# Nanobody mutants against a Bet v I/major latex protein domain

The target was a Bet v I/major latex protein domain-containing protein from the BOP clade of grasses, and the sequence used may represent just one domain.

Target sequence: MGRAMAVDAAAAVDDGKSSWPEVVGWDGFTAMIKIKADRQDVTIEFHAVGDNVAPDEDDHRVRIFLEHHVVAQTPVVG

Starting nanobody (VHH, 126 residues): QVQLVESGGGLVQAGGSLRLSCAASGRTFIIYVMGWFRQAPGKEREIVGAIDWFDGSTYYADSVRGRVTISRDYAQNTVYLQMNSLKPEDTAVYYCAATNRFDLDAFGNVRSYNYWGQGTQVTVSS

Predicted structure:
């Protein structure tokens, strides 16, 4: 069936993944590995929940907010 | 916040050894890599080596290859720089640095490090 191969043609579409709800509760390092695998073009920043962060926006950055070593919030591009 | 405090600098004879320490405090669980840099008078700050906080992998600059060892005490949030066979060229202010950012160049790239200690002077006399 060529429709599964047509999904490959959609690979010319921007991958668009910008949110990782599936990594909440994961170890921060493991989450970083998953996010880098999905988006090779982003830089990962670790932060503690409640940290002040720069209010800027960066399409090539994913902030991971940790409670100790565990991902506490959905990481998103920004 | 993360704070870094270096210690162990001083005056040492050429051929001697010195161990520097860097204690991290604050929200240390956000640290990904810790590194050592040095800056001699009139020169740019340069990487000495770095250690990945999670898996213990180390990187060393060619200028110190074979003469330094970086290690960590994870429980004490402390990284060490053991320097052996010291030369007058090793005279510099040595800085501990840390980054909370994963970057393919993080180990060697000074711009990737966003937490810095005050520096400790190492002077190697001939």
């Amino acid at each position: 069936m060529g429709r599964a191969m047509a999904v490959d043609a959609a690979a010319a579409v921007d991958d668009g993944k910008s949110s990782w709800p599936e990594v909440v509760g994961w170890d921060g390092f493991t989450a970083m590995i998953k996010i880098k695998a999905d988006r090779q073009d982003v830089t990962i920043e670790f932060h503690a929940v409640g940290d002040n962060v720069a209010p800027d926006e960066d399409d090539h950055r994913v902030r991971i907010f940790l409670e100790h070593h565990v991902v506490a919030q959905t990481p998103v591009v920004g | 916040q993360v704070q870094l405090v270096e210690s162990g600098g001083g005056l040492v004879q050429a051929g001697g050894s010195l161990r520097l320490s860097c204690a991290a405090s604050g929200r240390t669980f956000i640290i990904y890599v810790m590194g050592w840099f040095r800056q001699a008078p009139g020169k740019e700050r340069e990487i000495v080596g770095a250690i990945d906080w999670f898996d213990g992998s180390t990187y060393y600059a060619d200028s110190v290859r074979g003469r330094v060892t970086i290690s960590r005490d994870y429980a004490q949030n402390t990284v060490y720089l053991q320097m052996n066979s010291l030369k007058p060229e090793d005279t510099a202010v040595y800085y501990c640095a840390a980054t909370n950012r994963f970057d393919l160049d993080a180990f060697g790239n000074v711009r990737s490090y966003n937490y810095w200690g005050q520096g400790t002077q190492v002077t190697v006399s001939s």

Numbering is sequential along each chain and follows no antibody scheme. The target's site comprised helical residues (Phe29, Met32, Ile33, Lys36), strand residues (Thr43 through Ala48, Leu66) and loop residues (Val42, Asp51, His68, His69). Both chains began with a Phe29.

All complexes were modelled, so every structure and binding outcome here is a prediction, not a measurement. Each mutant was compared with the parent, the best design up to that point.

## 1. p.Phe102Arg

This CDR3 mutation was predicted to be damaging. Binder Phe102 had rested against target Met32 and Lys36, with a main-chain hydrogen bond to Ile44. The mutant could not be placed reliably on the target. Arginine probably suited this spot poorly, replacing a hydrophobic ring with a positive charge beside a lysine.

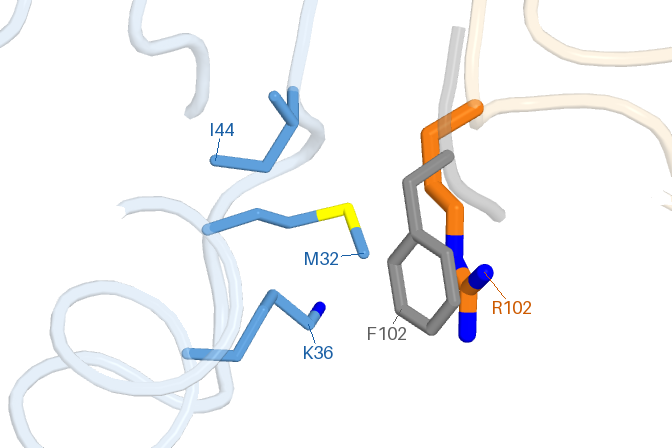
Close-up of p.Phe102Arg with target Met32, Lys36 and Ile44 (old side chain gray, new orange, target blue). Only one of the repeated predictions is pictured each time, with dashes for its possible hydrogen bonds; the discussion ignores those that don't recur across predictions.

## 2. p.Phe29Leu and p.Asn100Glu

Together, these mutations were expected to reduce affinity. In CDR1, binder Phe29 had touched target Ala48, Leu66, His68 and His69. In CDR3, Asn100 had lain against target Phe46 and hydrogen-bonded to its backbone. No dependable binding arrangement emerged, and either the lost ring or the longer, charged glutamate could have been responsible.

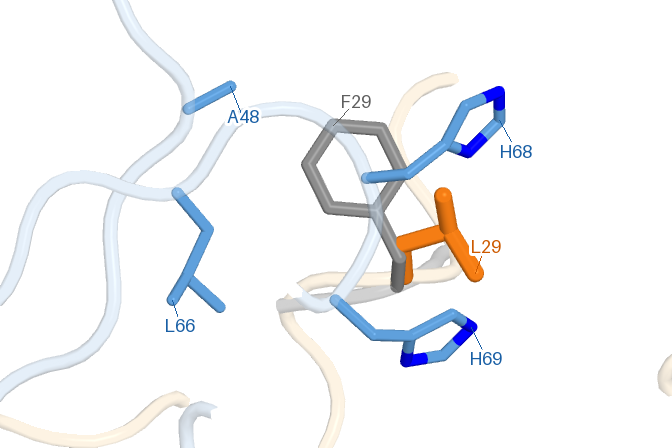
The p.Phe29Leu mutation, overlaid on the parent's pose, with target Ala48, Leu66, His68 and His69.

## 3. p.Phe29Tyr and p.Trp53Leu

The modelled interaction got stronger with this pair, which became the parent. Binder Tyr29 kept the same four target neighbors, and its hydroxyl may have suited the partly polar surroundings of the histidines. CDR2 position 53 made no lasting contact with either side chain, while binder Phe102 lost touch with target Lys36. The contacts did not explain the gain or show which mutation supplied it.

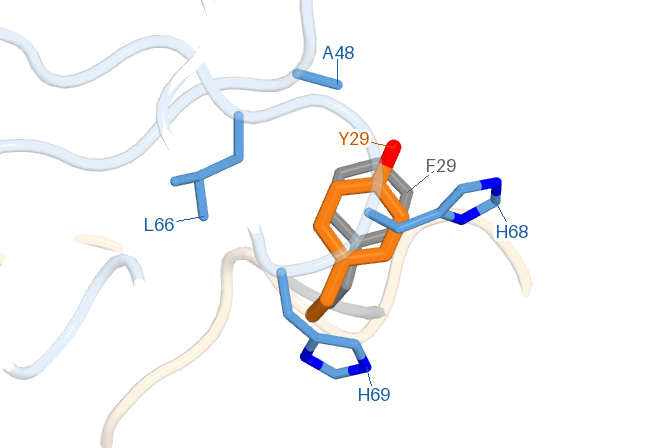
The p.Phe29Tyr mutation beside target Ala48, Leu66, His68 and His69.

## 4. p.Ala106Leu

This mutation was predicted to be tolerated, with no clear change, and was not kept. Neither side chain at this CDR3 position engaged the target consistently, so the added hydrophobic bulk apparently had nothing to bury against.

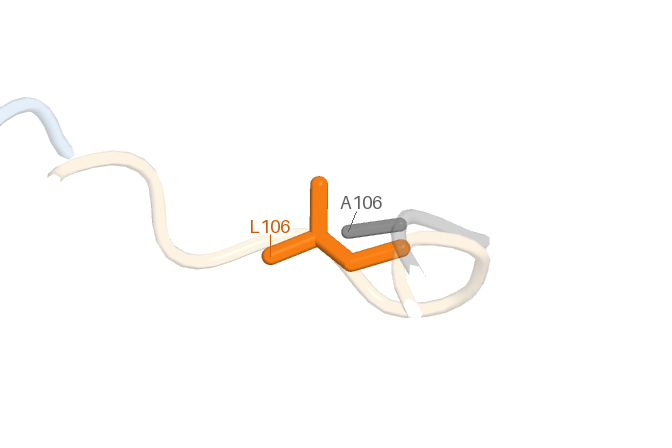
Close-up of p.Ala106Leu, with no target residue near enough to be drawn.

## 5. p.Phe54Met and p.Arg101Gly

Affinity was expected to fall for this mutant. In the parent, CDR2 Phe54 touched target Phe29, and CDR3 Arg101 formed a salt bridge with target Glu45. The mutant's placement was uncertain. Methionine removed an aromatic ring, while glycine removed the charge and may have loosened the loop, but their effects could not be separated.

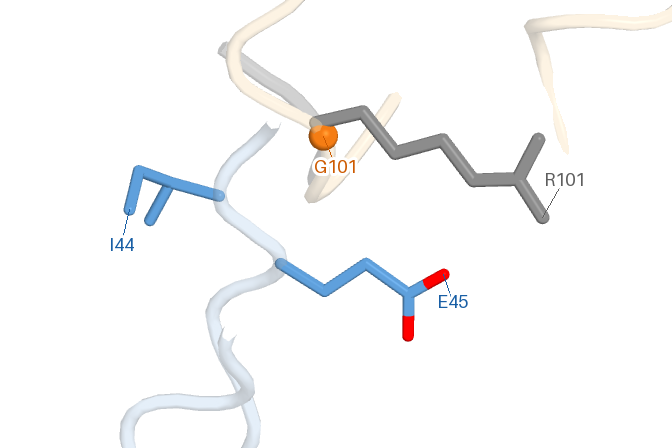
The p.Arg101Gly mutation with target Ile44 and Glu45.

## 6. p.Tyr29Leu and p.Phe102Leu

The modelled interaction became much weaker. Two binder rings were lost at once: Tyr29 from the target patch around Leu66 and the histidines, and Phe102 from beside target Met32. No convincing complex formed. Leucine is hydrophobic too, but may have lacked the broad, flat face needed at one or both positions.

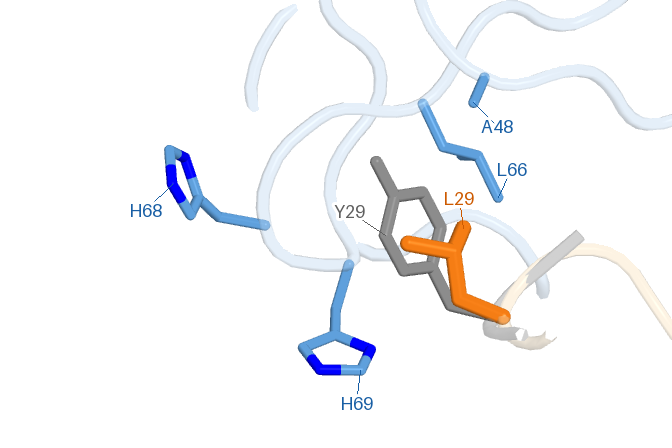
The p.Tyr29Leu mutation with target Ala48, Leu66, His68 and His69.

## 7. p.Tyr32His and p.Asn100Leu

This combination was predicted to be severely damaging. Binder Tyr32, in CDR1, and Asn100 had both leaned on target Phe46, and the mutant found no reliable position. Histidine offered a smaller, more polar ring, and leucine's side chain could not hydrogen-bond to the target backbone. Either might have undermined the grip on this strand.

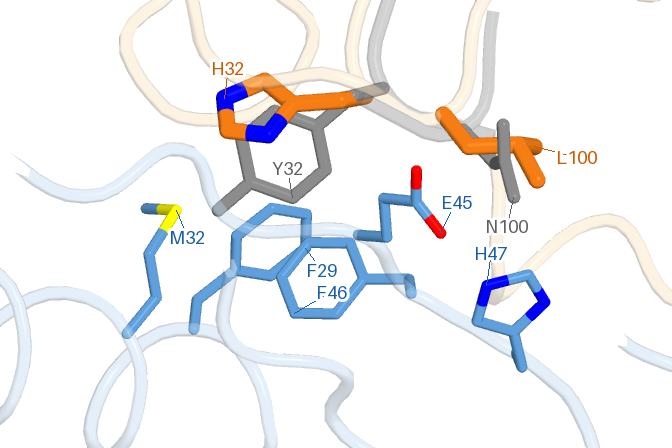
The p.Asn100Leu and p.Tyr32His mutations with target Phe29, Met32, Glu45, Phe46 and His47.

## 8. p.Tyr32Phe and p.Phe54Ile

Predicted affinity stayed about level, and the parent was retained. Binder Phe32 met target Phe46 as the tyrosine had, and binder Ile54 still touched target Phe29. Hydrophobic contact appeared sufficient here, without the hydroxyl at 32 or the ring at 54.

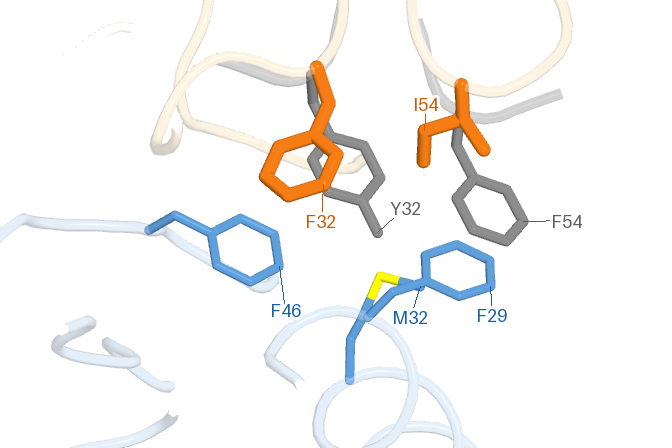
The p.Tyr32Phe and p.Phe54Ile mutations with target Phe29, Met32 and Phe46.

## 9. p.Arg27Tyr and p.Asn100Asp

A large reduction in affinity was expected for this pair. CDR1 Arg27 had touched target Ala48 and formed a salt bridge with Asp51, which tyrosine cannot do. Aspartate kept the shape of binder Asn100 but exchanged its hydrogen-bond-donating amide for a negative charge near target Glu45. The binding geometry was unresolved, leaving both explanations open.

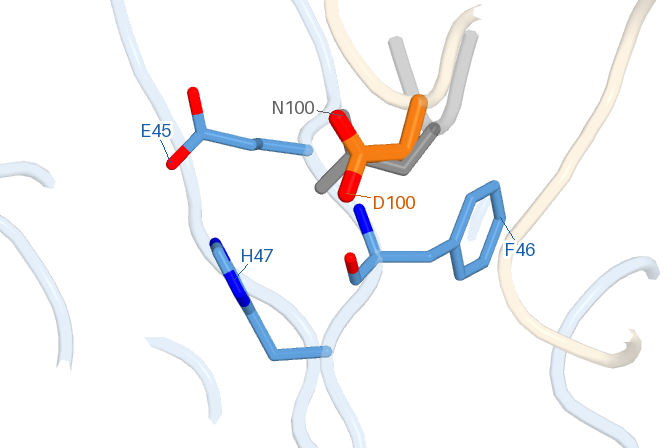
The p.Asn100Asp mutation, overlaid on the parent's pose, with target Glu45, Phe46 and His47.

## 10. p.Tyr32Ile and p.Phe107Leu

These mutations were expected to enhance affinity greatly, and both were carried forward. Binder Tyr32 had touched only target Phe46, whereas Ile32 also reached target Phe29 and Met32. Binder Phe54 gained contacts with target Met32 and Ile33, and Phe102 regained Lys36.

The branched side chain seemed to fit between helix and strand, letting neighboring residues settle closer. CDR3 position 107 had no persistent contact before or after, although an indirect contribution remained possible.

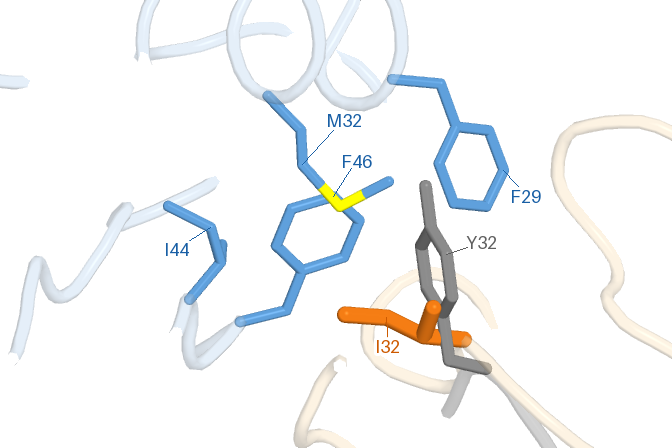
The p.Tyr32Ile mutation among target Phe29, Met32, Ile44 and Phe46.

## 11. p.Ile32His

This single mutation made the modelled interaction much weaker. Binder His32 kept target Phe46 but lost Phe29 and Met32, and binder Phe54 parted from target Ile33. With nothing else mutated, this showed that position 32 mattered in its own right. A flat, polar ring was probably a poor filler for this hydrophobic space.

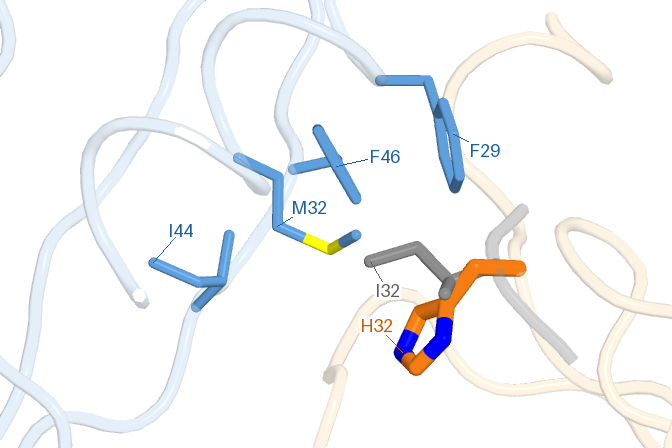
The p.Ile32His mutation among target Phe29, Met32, Ile44 and Phe46.

## 12. p.Phe54Arg and p.Phe102Leu

The prediction for this pair was damaging. Binder Arg54 still touched target Phe29 and Met32 but missed Ile33. Binder Leu102 preserved the contacts with target Met32 and Lys36 and the main-chain bond to Ile44. Placing a charge on the hydrophobic helix face was a plausible cost, though leucine may also have packed less fully than phenylalanine.

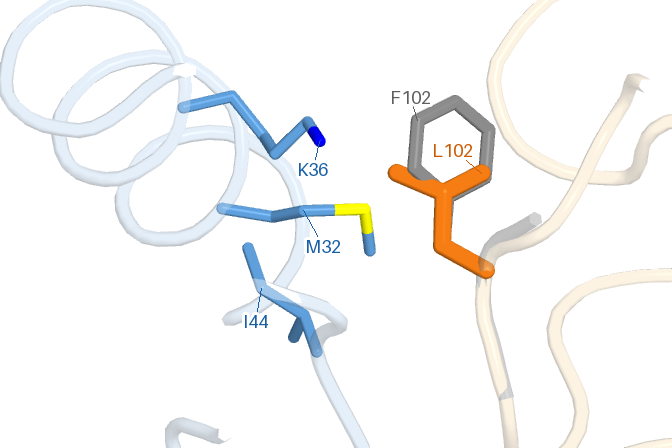
The p.Phe102Leu mutation with target Met32, Lys36 and Ile44.

## 13. p.Arg27Tyr and p.Arg101Tyr

Replacing both arginines was expected to reduce affinity. The binder's new tyrosines still lay against target Ala48 and Glu45, respectively, but the salt bridges to Asp51 and Glu45 disappeared. Binder Phe102 also lost target Lys36. Neutral rings apparently could not substitute for charge pairing at one or both sites.

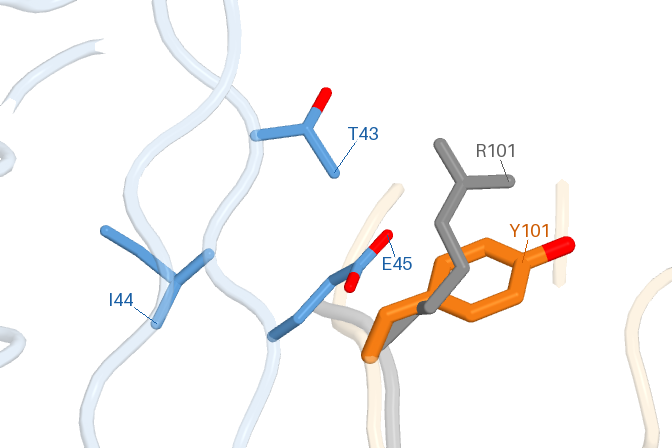
The p.Arg101Tyr mutation with target Thr43, Ile44 and Glu45.

## 14. p.Tyr29Trp and p.Arg101Tyr

Here the modelled interaction weakened. Binder Trp29 kept all four target neighbors and added a hydrogen bond to the backbone of His68. Binder Tyr101 again lacked the salt bridge to target Glu45, and Phe102 again lost Lys36. The recurrence cast suspicion on p.Arg101Tyr, but tryptophan's own effect remained unknown.

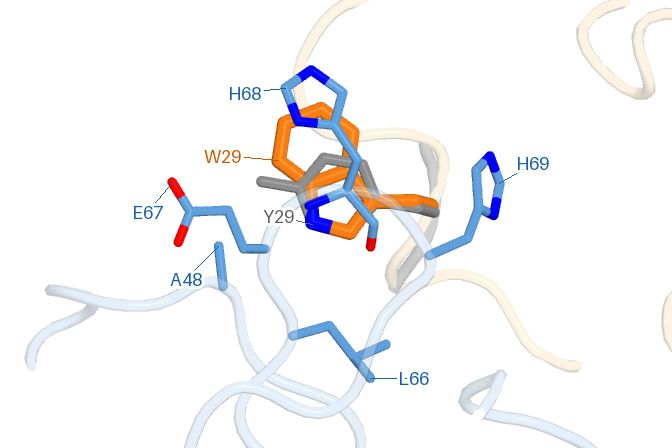
The p.Tyr29Trp mutation with target Ala48, Leu66, Glu67, His68 and His69.

## 15. p.Ile32Arg and p.Arg101Ser

This mutant was predicted to be highly damaging. Binder Arg32 touched target Met32 and Phe46 but lost Phe29, and Ser101 stayed beside target Glu45 without a salt bridge. Binder Phe102 lost its packing on target Met32 and Lys36 and its main-chain bond to Ile44. A charge in the hydrophobic space, a less anchored CDR3, or both may have pulled this part of the loop away.

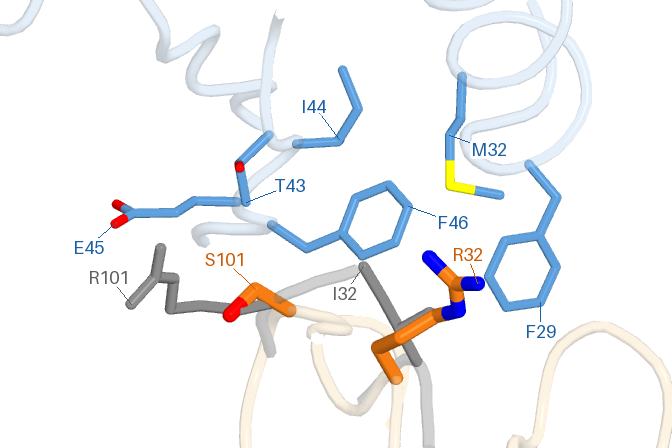
The p.Ile32Arg and p.Arg101Ser mutations with target Phe29, Met32, Thr43, Ile44, Glu45 and Phe46.

## 16. p.Ile32Val

Trimming one carbon was expected to reduce affinity. Binder Val32 reached only target Phe46, giving up Phe29 and Met32. Binder Arg101 gained target Thr43, while Phe102 lost Lys36. Valine shares isoleucine's branching and hydrophobicity, so it was probably just too short to span the gap to the helix.

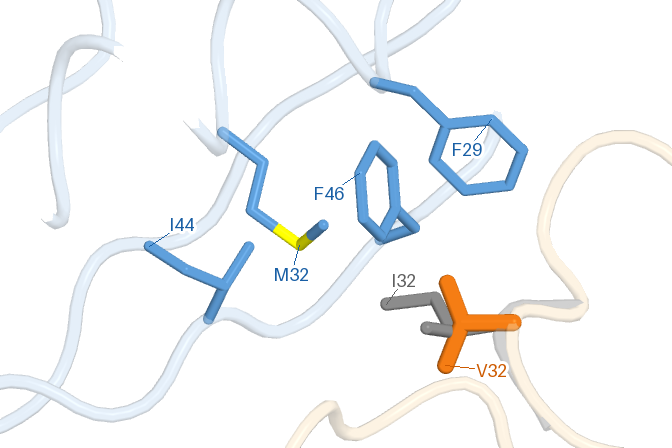
The p.Ile32Val mutation among target Phe29, Met32, Ile44 and Phe46.

## 17. p.Leu104Gly

This CDR3 mutation was predicted to be advantageous, and the mutant became the parent. Neither leucine nor glycine made sustained contact with the target, so direct contacts did not explain the gain. Glycine may have let the loop adopt a more favorable backbone shape.

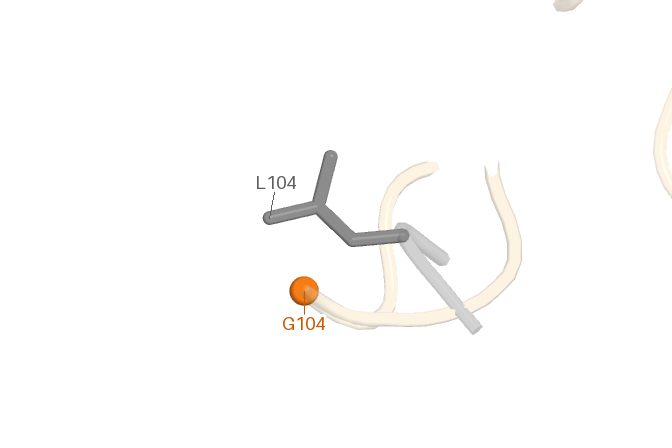
Close-up of p.Leu104Gly, with no target residue near enough to be drawn.

## 18. p.Ile32Tyr and p.Arg101Ala

Affinity was expected to drop sharply, and the parent stood. Binder Tyr32 again met only target Phe46, and Phe54 lost target Met32. Binder Arg101 had lain against target Glu45, though without a salt bridge in this parent, whereas Ala101 only grazed Thr43, Ile44 and Glu45. A new contact between binder Gln1 and target Asp51 did not compensate. Looser packing on both helix and strand was the likely cause.

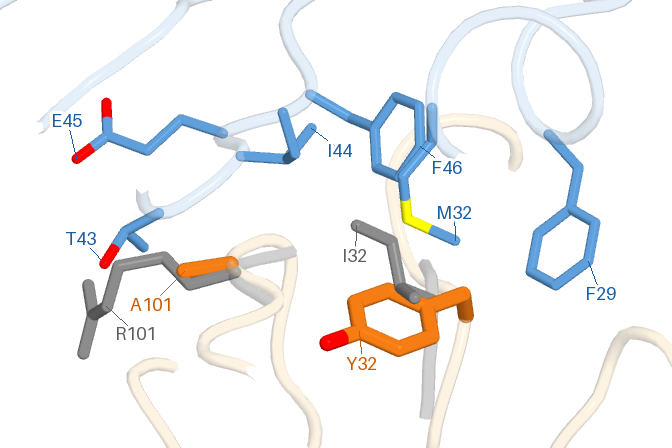
The p.Ile32Tyr and p.Arg101Ala mutations with target Phe29, Met32, Thr43, Ile44, Glu45 and Phe46.

## The final design and the target's preferences

Mutant 17 was the best overall, carrying p.Phe29Tyr, p.Tyr32Ile, p.Trp53Leu, p.Leu104Gly and p.Phe107Leu. Its modelled interaction was much stronger than the starting design's, and its interface was predicted with confidence.

Final sequence: QVQLVESGGGLVQAGGSLRLSCAASGRTYIIIVMGWFRQAPGKEREIVGAIDLFDGSTYYADSVRGRVTISRDYAQNTVYLQMNSLKPEDTAVYYCAATNRFDGDALGNVRSYNYWGQGTQVTVSS

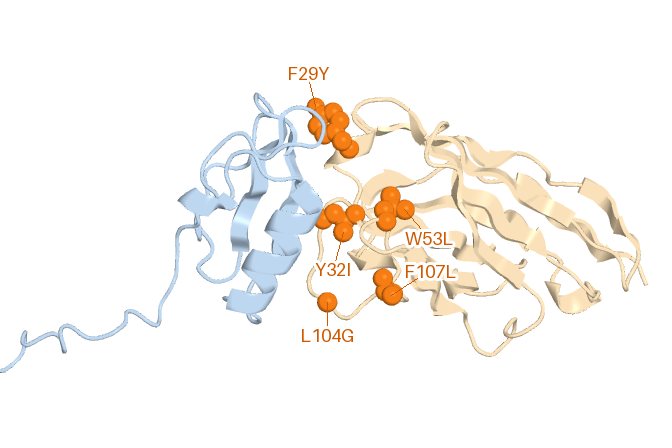
The final complex, with the target pale blue, the binder pale orange and side chains that differ from the start as orange spheres.

The predictions favored a hydrophobic center built on binder Ile32, which bridged target Phe29, Met32 and Phe46. Histidine and valine were each worse on their own. Binder Phe54 and Phe102 covered the adjoining helix, Ile30 lay along target Phe46, His47 and Ala48, and Tyr29 supplied an aromatic ring for the patch around Leu66, His68 and His69.

Along the target strand, the models favored keeping binder Asn100 bonded to the backbone of Phe46 and preserving the main-chain bond from Phe102 to Ile44. Binder Asp103 also touched target Thr43 and bonded through its backbone to Lys36. Arginines were preferred at binder positions 27 and 101, facing target Asp51 and Glu45, although only the first formed a salt bridge in the final model. Glycine was favored over leucine at 104.

The predictions argued against arginine at 102 and against a smaller or more polar side chain at 32. More tentatively, since these were tested only in pairs, they disfavored leucine at 29, a charge at 54, and replacing Asn100 or either arginine.